# Side-chain substitutions in a minibinder against a Bacillaceae acyl-CoA thioesterase

The target was an acyl-CoA thioesterase from Bacillaceae.

Target sequence: MGKSSIRGNEYQTKVNFGDCDPAGIVFYPNFYRWMDQSTHHYFTALGHPTSHLVMKEKIGMPIVEAKCQFHSPLLFDDIVTIHSTIIEMKNKVFTINHDFYKDGKKVAGGYEVRVWCDMSSENMKAVTIPNDIRNAINHTESLV

Starting minibinder: EIRYEFDFDADDGDLPPGDGGRQIFLLMRYPPKPFPFGENYIGKEILVRFPFDEDDDLLRPKKLIITVRDI

A model of the two together, with the target as the first chain:
């Protein structure tokens, strides 16, 4: 009852012809491209677009690890809905989970581990995730 | 479980991508040895890692590691 809940986000995309291999299913690296795009949409929904983080604040969030489990194929013209939520917040690192849906059924799921990185110099370094970012991620119950 | 490693030059002359874009580009560029184009990956779990050294540029990883296992 008194627990804060972590904000989720939904991002929808359509499978393009160029996303598919000759066997007619999505070429698997495209799921990682879609996870990355969904993470960008997540931060836009927080009010902290990654374009502003990069260009104005010189903050990047490079991927150090990403995993995906593939249950069912995606085909050309399929509509894909990606549900994303941060599942772990460390001092400088976060993990964001992504679940992929087609027609209400989960076709794939996985996560990305990303580092909050200061890009203001040539020696880009991991830095502490700011409290306003943490608060935005954890602030979902009062907004419904 | 099967593991693949791909080494690449950290000085590839790329502009900083800002965040995950370079990692995605590298994943698309290297032959996806576990699943050559046209091969079925359904029922598999694919873990992708870009190991980094805290003394190095985090946006220019030197290695791509792919691990494949059955779900």
């Amino acid at each position: 009852m008194g627990k804060s809940s972590i904000r989720g986000n939904e991002y929808q995309t359509k499978v393009n012809f160029g996303d598919c291999d000759p066997a007619g299913i999505v070429f698997y690296p495209n799921f990682y491209r879609w996870m990355d795009q969904s993470t960008h949409h997540y931060f836009t929904a927080l009010g902290h677009p990654t374009s502003h983080l990069v260009m104005k604040e010189k903050i990047g969030m490079p991927i150090v690890e990403a995993k995906c489990q593939f249950h069912s194929p995606l085909l050309f013209d399929d509509i894909v809905t990606i549900h994303s939520t941060i599942i772990e917040m460390k001092n400088k690192v976060f993990t964001i989970n992504h679940d992929f849906y087609k027609d209400g059924k989960k076709v794939a799921g996985g996560y990305e581990v990303r580092v909050w990185c200061d890009m203001s110099s040539e020696n880009m370094k991991a830095v502490t995730i700011p409290n306003d970012i943490r608060n935005a991620i954890n602030h979902t119950e009062s907004l419904v | 479980e099967i593991r693949y490693e791909f080494d690449f030059d950290a000085d590839d002359g790329d502009l900083p991508p800002g965040d995950g874009g370079r990692q995605i580009f590298l994943l698309m560029r290297y032959p996806p040895k576990p699943f050559p184009f046209g091969e079925n990956y359904i029922g598999k779990e694919i873990l992708v890692r870009f190991p980094f050294d805290e003394d190095d540029d985090l946006l220019r990883p030197k290695k791509l590691i792919i691990t494949v296992r059955d779900i």

All structures and binding effects described here were predicted by computation, and none is an experimental finding.

## The second strand and its flanking loops

Adding Phe50Tyr to the binder was predicted to make binding no different. Position 50, in the binder's second strand, formed a backbone-to-backbone hydrogen bond with target Val64. Tyrosine kept that bond and also rested against target Ile63 and Val64, but the extra contact brought no evident benefit. The starting design remained the incumbent.

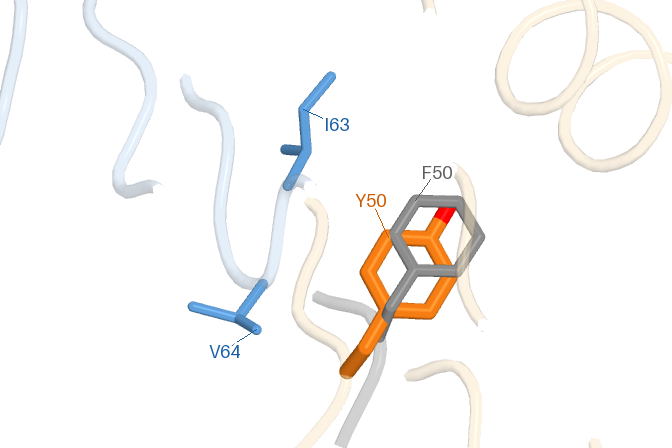
Phe50Tyr beside target Ile63 and Val64, with the old side chain in gray, the new one in orange and target residues in blue. In every panel, a dashed line is a polar contact in that particular model; the text follows the consensus of the predictions, so the two can differ.

Checked in silico, Val48Met looked like a wash. Valine, in the same strand, had touched target Tyr32 while its backbone paired with target Ala66. Methionine preserved the pairing and gave up the tyrosine contact, which suggested that the main chain mattered more here than the side chain.

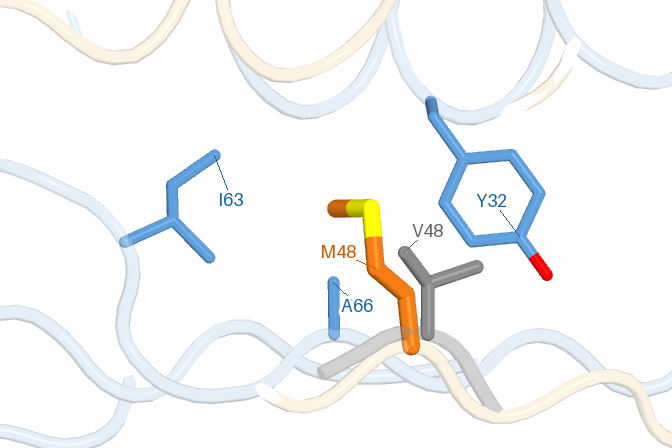
Val48Met with target Tyr32, Ile63 and Ala66.

Predicted affinity following Asp55Glu, with the incumbent as reference, was maintained. Neither acid made lasting contact with the target from this loop beyond the strand, so lengthening the side chain by a methylene group had little to act on.

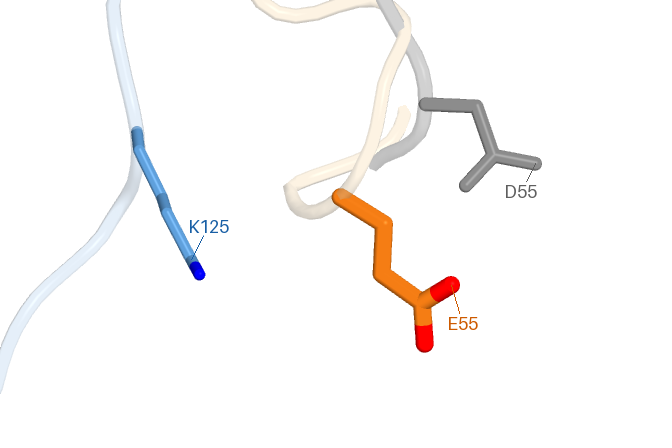
Asp55Glu and target Lys125.

Phe37Asn yielded a binder expected to grip the target about as firmly as the incumbent. From the loop preceding the strand, phenylalanine had lain against target Asp21, Pro22 and Phe27, whereas the small, polar asparagine found no stable partner. Binder Asn40 gained contact with target Ile25, and binder Ile42 lost touch with target His71. The ring was apparently dispensable in this design.

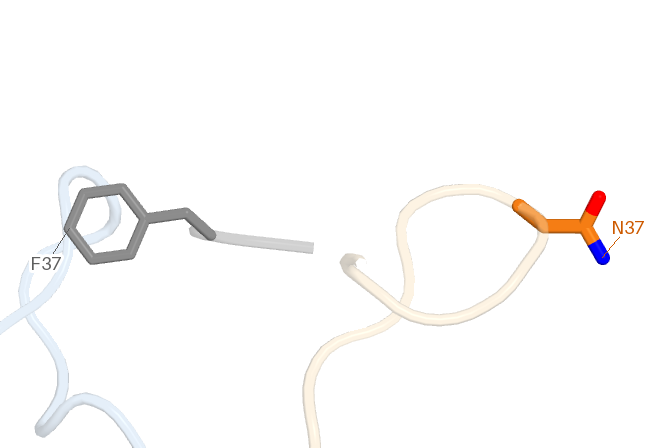
Phe37Asn, with the old binder overlaid on the new pose and no target residue near enough to be drawn.

The computed effect of Asp55His on binding was neutral. Where aspartate had made no persistent contact, histidine only grazed target Lys125. Elsewhere, binder Asp19 gained a hydrogen bond involving the backbone with target Arg114, and binder Leu58 reached target Val115, without a net advantage. Position 55 seemed largely indifferent to charge.

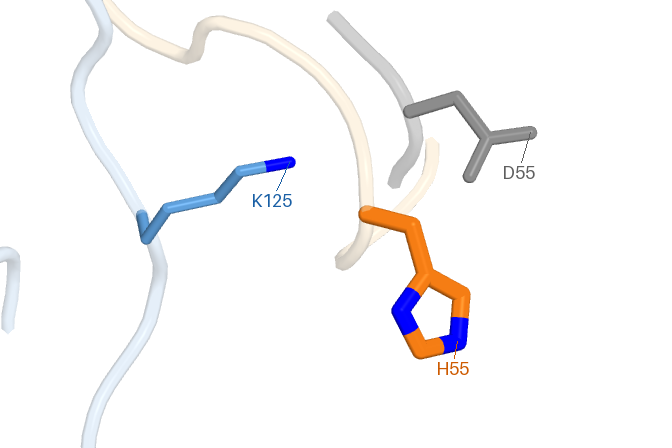
Asp55His and target Lys125, with the old binder overlaid on the new pose.

Introducing Glu45Asn was expected to leave binding much as it was. This strand glutamate had formed a salt bridge with target Lys67 and a hydrogen bond with target Gln69. The shorter, uncharged asparagine touched both residues but kept neither polar interaction, while binder Asn40 picked up target Ile25. Exposed salt bridges often contribute little because water competes for both partners, which may explain the tolerance.

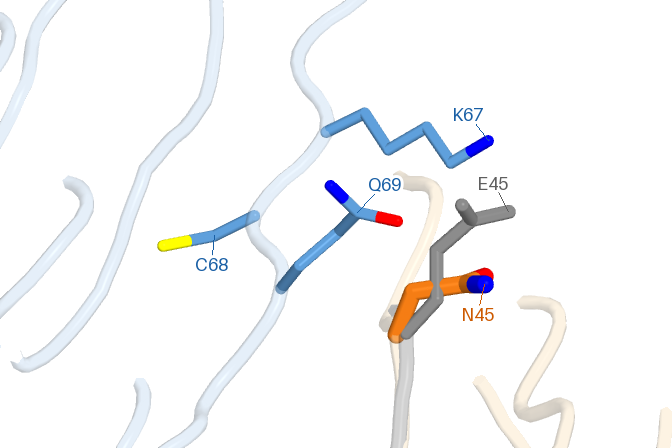
Glu45Asn opposite target Lys67, Cys68 and Gln69.

## The helix and the loop that follows it

Assessed in silico, Gln23Tyr appeared to be an even trade. In the binder's helix, glutamine had hydrogen-bonded to the backbone of target Ile63; tyrosine instead leaned on target Tyr32 and Ile63. New contacts also joined binder Ile46, Asp57 and Leu58 to target Tyr32, Met124 and Pro62, respectively. The added packing may simply have offset the lost bond, and the starting design was retained.

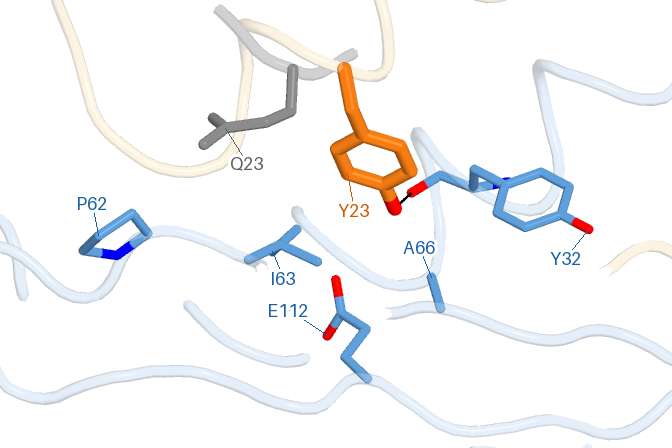
Gln23Tyr among target Tyr32, Pro62, Ile63, Ala66 and Glu112.

Modelled affinity following Gly38Leu increased relative to the incumbent. Glycine, in the loop between helix and strand, had offered a backbone hydrogen bond to target Asp21. Leucine exchanged this for nonpolar contact with the ring of target Tyr28, and the binder settled into a different position. Its Phe25 now met target Pro29, Asn30 and Arg33, while binder Gln23 lost its bond to target Ile63, binder Ile24 left target Arg33, and binder Leu27 left target Pro29.

Covering an aromatic ring with leucine is chemically favorable, and replacing glycine also restricts a loop's flexibility. The gain could have come from either effect or from the reseated helix. This candidate became the incumbent.

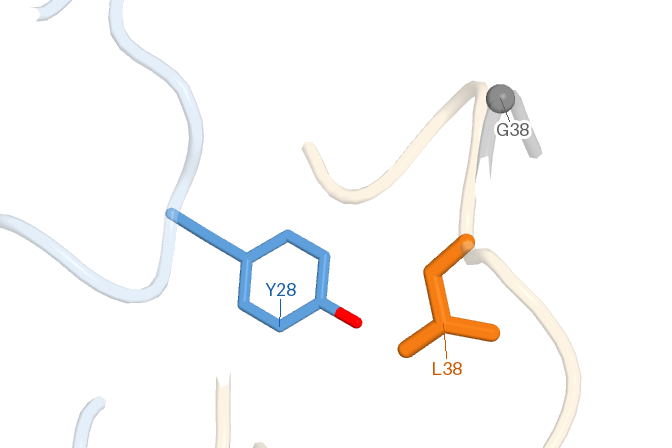
Gly38Leu and target Tyr28, with the old binder overlaid on the new pose.

## Side chains along the second strand

Arg49Leu yielded a binder predicted to grip the target far less firmly than the incumbent. Arginine had lain alongside target Glu65 and formed a salt bridge with it. With leucine, the complex could not be modelled reliably, so no new contacts could be assigned. Placing a hydrocarbon opposite a carboxylate plausibly removed an important charge pairing, although the contacts alone did not explain why this bridge should matter so much more than that of binder Glu45.

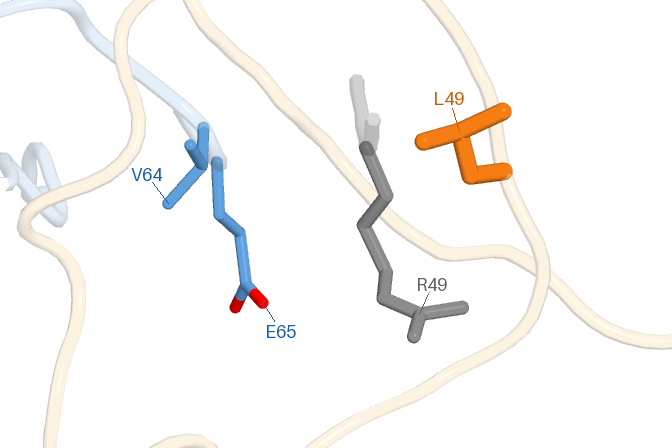
Arg49Leu near target Val64 and Glu65, with the variant overlaid on the earlier design's pose.

The predicted effect of Glu45Pro on binding was strongly negative. Glutamate had still engaged target Lys67 and Gln69, but the proline candidate had no dependable bound arrangement. Since asparagine had earlier shed the same polar interactions without evident cost, the likelier cause lay in the main chain. Proline lacks an amide hydrogen and fits poorly within a strand, and here it sat between binder Lys44 and Ile46, whose backbones had paired with target Phe70 and Cys68. The Gly38Leu design remained the incumbent.

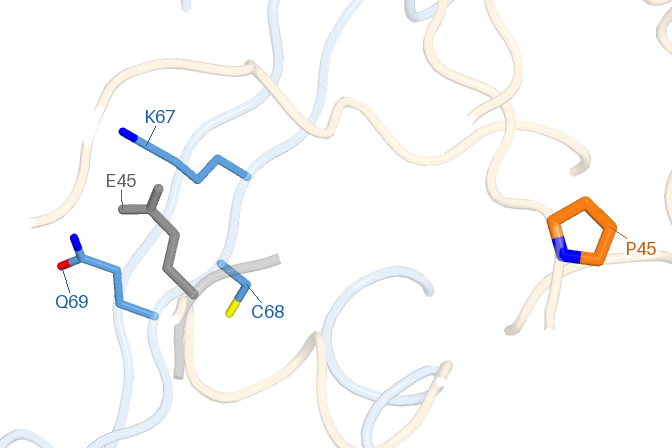
Glu45Pro opposite target Lys67, Cys68 and Gln69, with the variant overlaid on the earlier design's pose.

## The helical face and the surrounding interface

Adding Arg29Tyr was expected to make no appreciable difference to binding. Both side chains reached from the helix to target Phe27, which either arginine's long stem or an aromatic ring could cover. Binder Tyr41 and Ile46 gained packing with target Val26 and Tyr32, while peripheral contacts with target Lys90, Val93 and Asn123 lapsed.

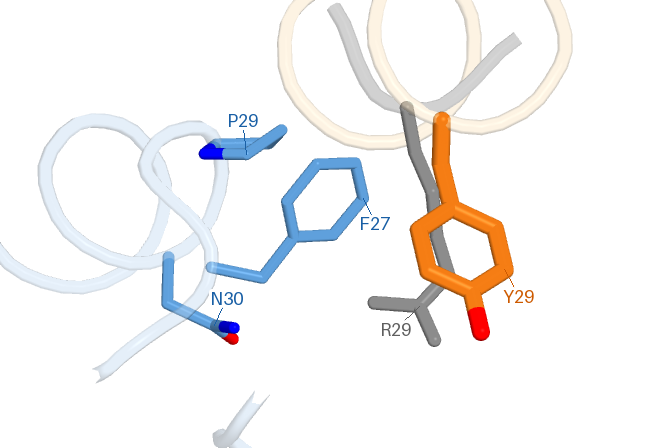
Arg29Tyr near target Phe27, Pro29 and Asn30.

Examined in silico, Met28Leu looked like an upgrade. Methionine in the helix had touched target Tyr28, Pro29 and Tyr32, and leucine retained only Pro29 and Tyr32. Binder Asp19 also came near the like-charged target Asp36, so the contacts offered no obvious reason for the gain. Leucine favors helices and has fewer rotatable bonds to immobilize, which may have suited this nonpolar patch. The resulting Met28Leu/Gly38Leu design became the incumbent.

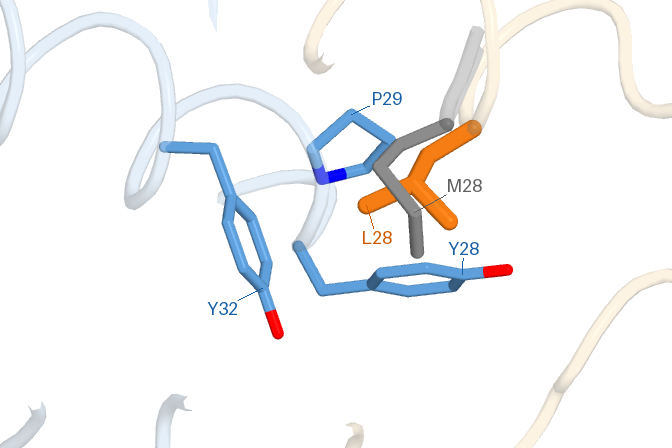
Met28Leu beside target Tyr28, Pro29 and Tyr32.

Computed affinity after Phe25Tyr stayed at about the incumbent's level. From the helix, either ring lay across target Pro29, Asn30 and Arg33. The added hydroxyl was accommodated without making a new hydrogen bond to the target, suggesting that the shared ring supplied the useful contact.

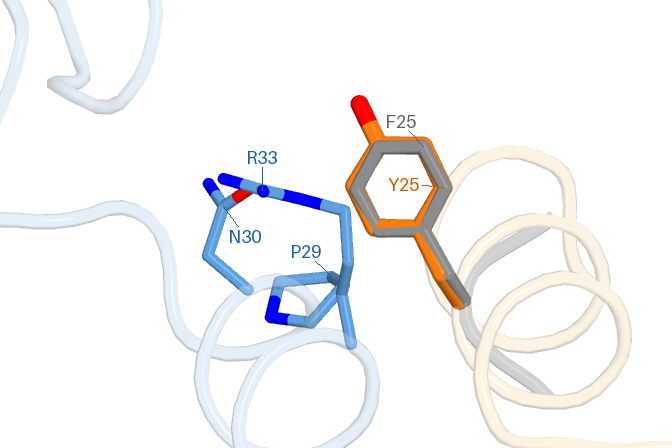
Phe25Tyr against target Pro29, Asn30 and Arg33.

Phe37Tyr gave a binder modelled to hold the target about as firmly as before. In the incumbent, this loop phenylalanine touched only target Phe27, and tyrosine did the same. Together with the earlier asparagine result, this marked position 37 as permissive.

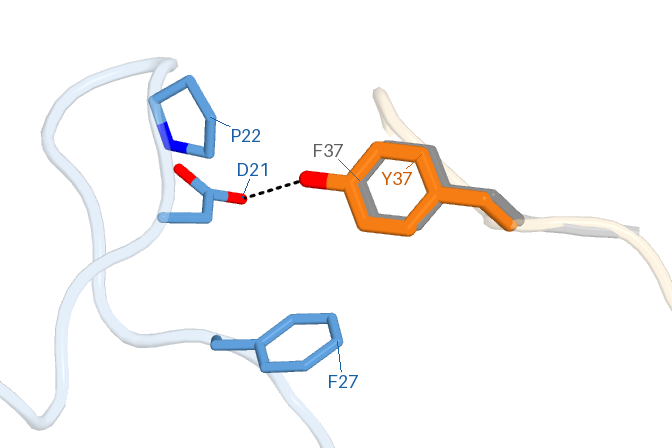
Phe37Tyr near target Asp21, Pro22 and Phe27.

The effect of Phe50Leu on predicted binding was neutral. Leucine preserved both the backbone bond and the side-chain contact with target Val64. The following loop changed partners: binder Glu54 took over the salt bridge to target Lys92 from binder Asp57, and binder Leu59 left target Pro62. As tyrosine had also been tolerated, position 50 seemed to accept aromatic and aliphatic side chains alike, provided the strand stayed paired.

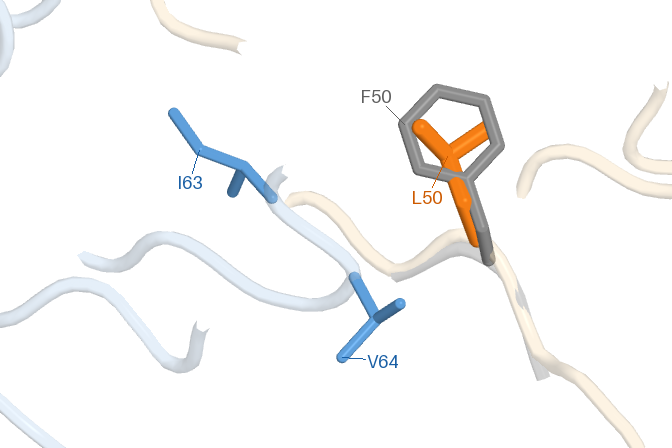
Phe50Leu beside target Ile63 and Val64.

Introducing Ile24Asp was predicted to weaken binding. Isoleucine had projected from the helix onto target Tyr32 and Ile63, whereas aspartate held no lasting contact. The binder moved, its Phe25 leaving target Pro29 and Asn30 as its Phe35 and Pro36 engaged target Tyr28. A carboxylate is costly to strip of water, and probably could not replace isoleucine against this hydrophobic surface. The substitution was discarded.

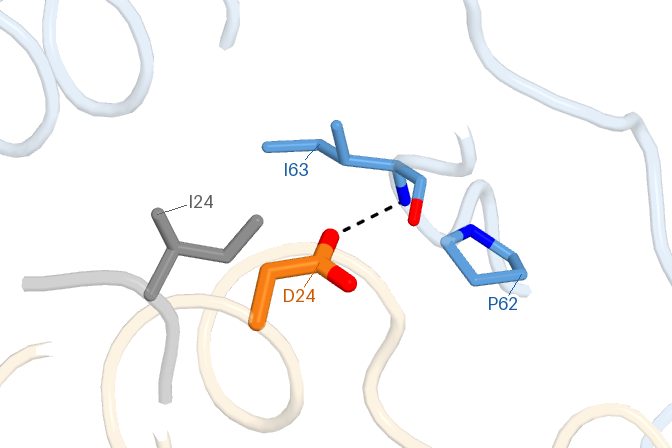
Ile24Asp near target Pro62 and Ile63, with the old binder overlaid on the new pose.

Evaluated in silico, Gly21Val came out about level with the incumbent. This helix glycine had only brushed target Tyr32, Arg33, Asp36 and Ile63; with valine, the position formed a backbone-to-backbone hydrogen bond with target Ile63. Binder Asp19 moved away from target Asp36, but binder Asp57 lost its links to target Lys92 and Ala126 as binder Glu54 and Asp55 made new ones nearby. These gains and losses may have cancelled.

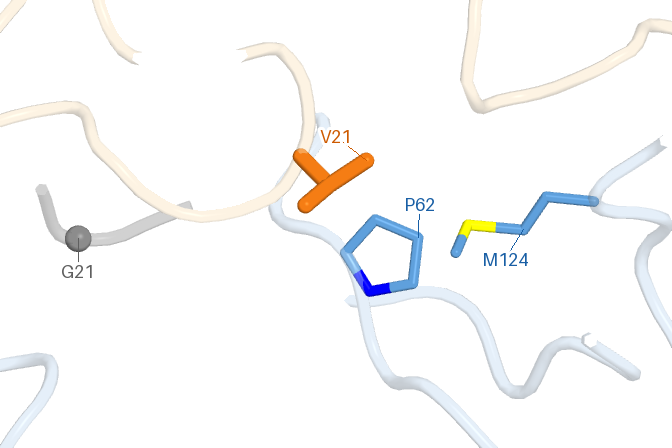
Gly21Val with target Pro62 and Met124, the old binder overlaid on the new pose.

Predicted affinity following Phe25Arg decreased relative to the incumbent. Arginine kept none of the ring's contacts with target Pro29, Asn30 and Arg33, and the binder was repositioned. Binder Gln23 engaged target Pro62 and Ile63, but binder Leu28 left target Tyr32, and binder Arg29 and Phe37 both left target Phe27. Given that tyrosine had been tolerated, the likely causes were loss of the flat ring and a positive charge placed near target Arg33.

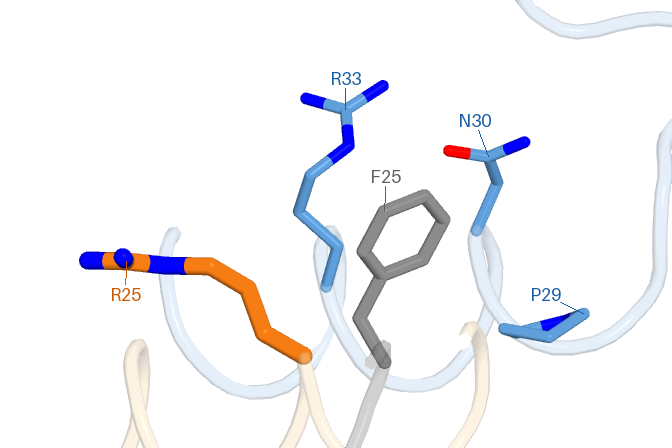
Phe25Arg near target Pro29, Asn30 and Arg33.

## What the target wants from a binder

The best design overall was Met28Leu/Gly38Leu, which had a confidently modelled interface and was predicted to bind more tightly than the starting design.

Final sequence: EIRYEFDFDADDGDLPPGDGGRQIFLLLRYPPKPFPFLENYIGKEILVRFPFDEDDDLLRPKKLIITVRDI

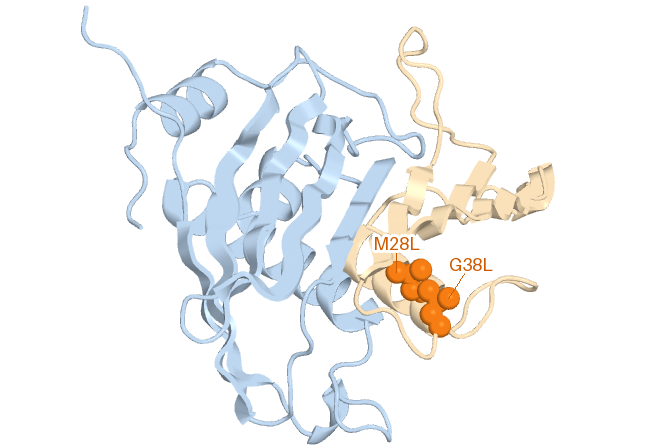
The final complex, with the target in pale blue, the binder in pale orange and the side chains that differ from the start as orange spheres.

The predictions favored an intact binder strand from Gly43 to Phe50, paired through its backbone with target Phe70, Cys68, Ala66 and Val64. Along it, they favored keeping Arg49 opposite target Glu65, while position 45 accepted asparagine, 48 methionine, and 50 tyrosine or leucine. Binder Tyr41, Ile46 and Leu59 made broad contacts but were never varied, so their requirements remained untested.

Beside the strand, the predictions favored nonpolar cover for the target's helical surface: isoleucine at binder position 24 against target Tyr32 and Ile63, an aromatic ring at 25 over target Pro29, Asn30 and Arg33, leucine at 28 against target Pro29 and Tyr32, and leucine at 38 against target Tyr28. Binder positions 21, 23, 29, 37 and 55 tolerated the replacements tried, and extra contacts there brought no predicted gain. The changes to avoid, on these predictions, were proline within the paired strand, leucine in place of Arg49, and charged side chains at binder positions 24 and 25.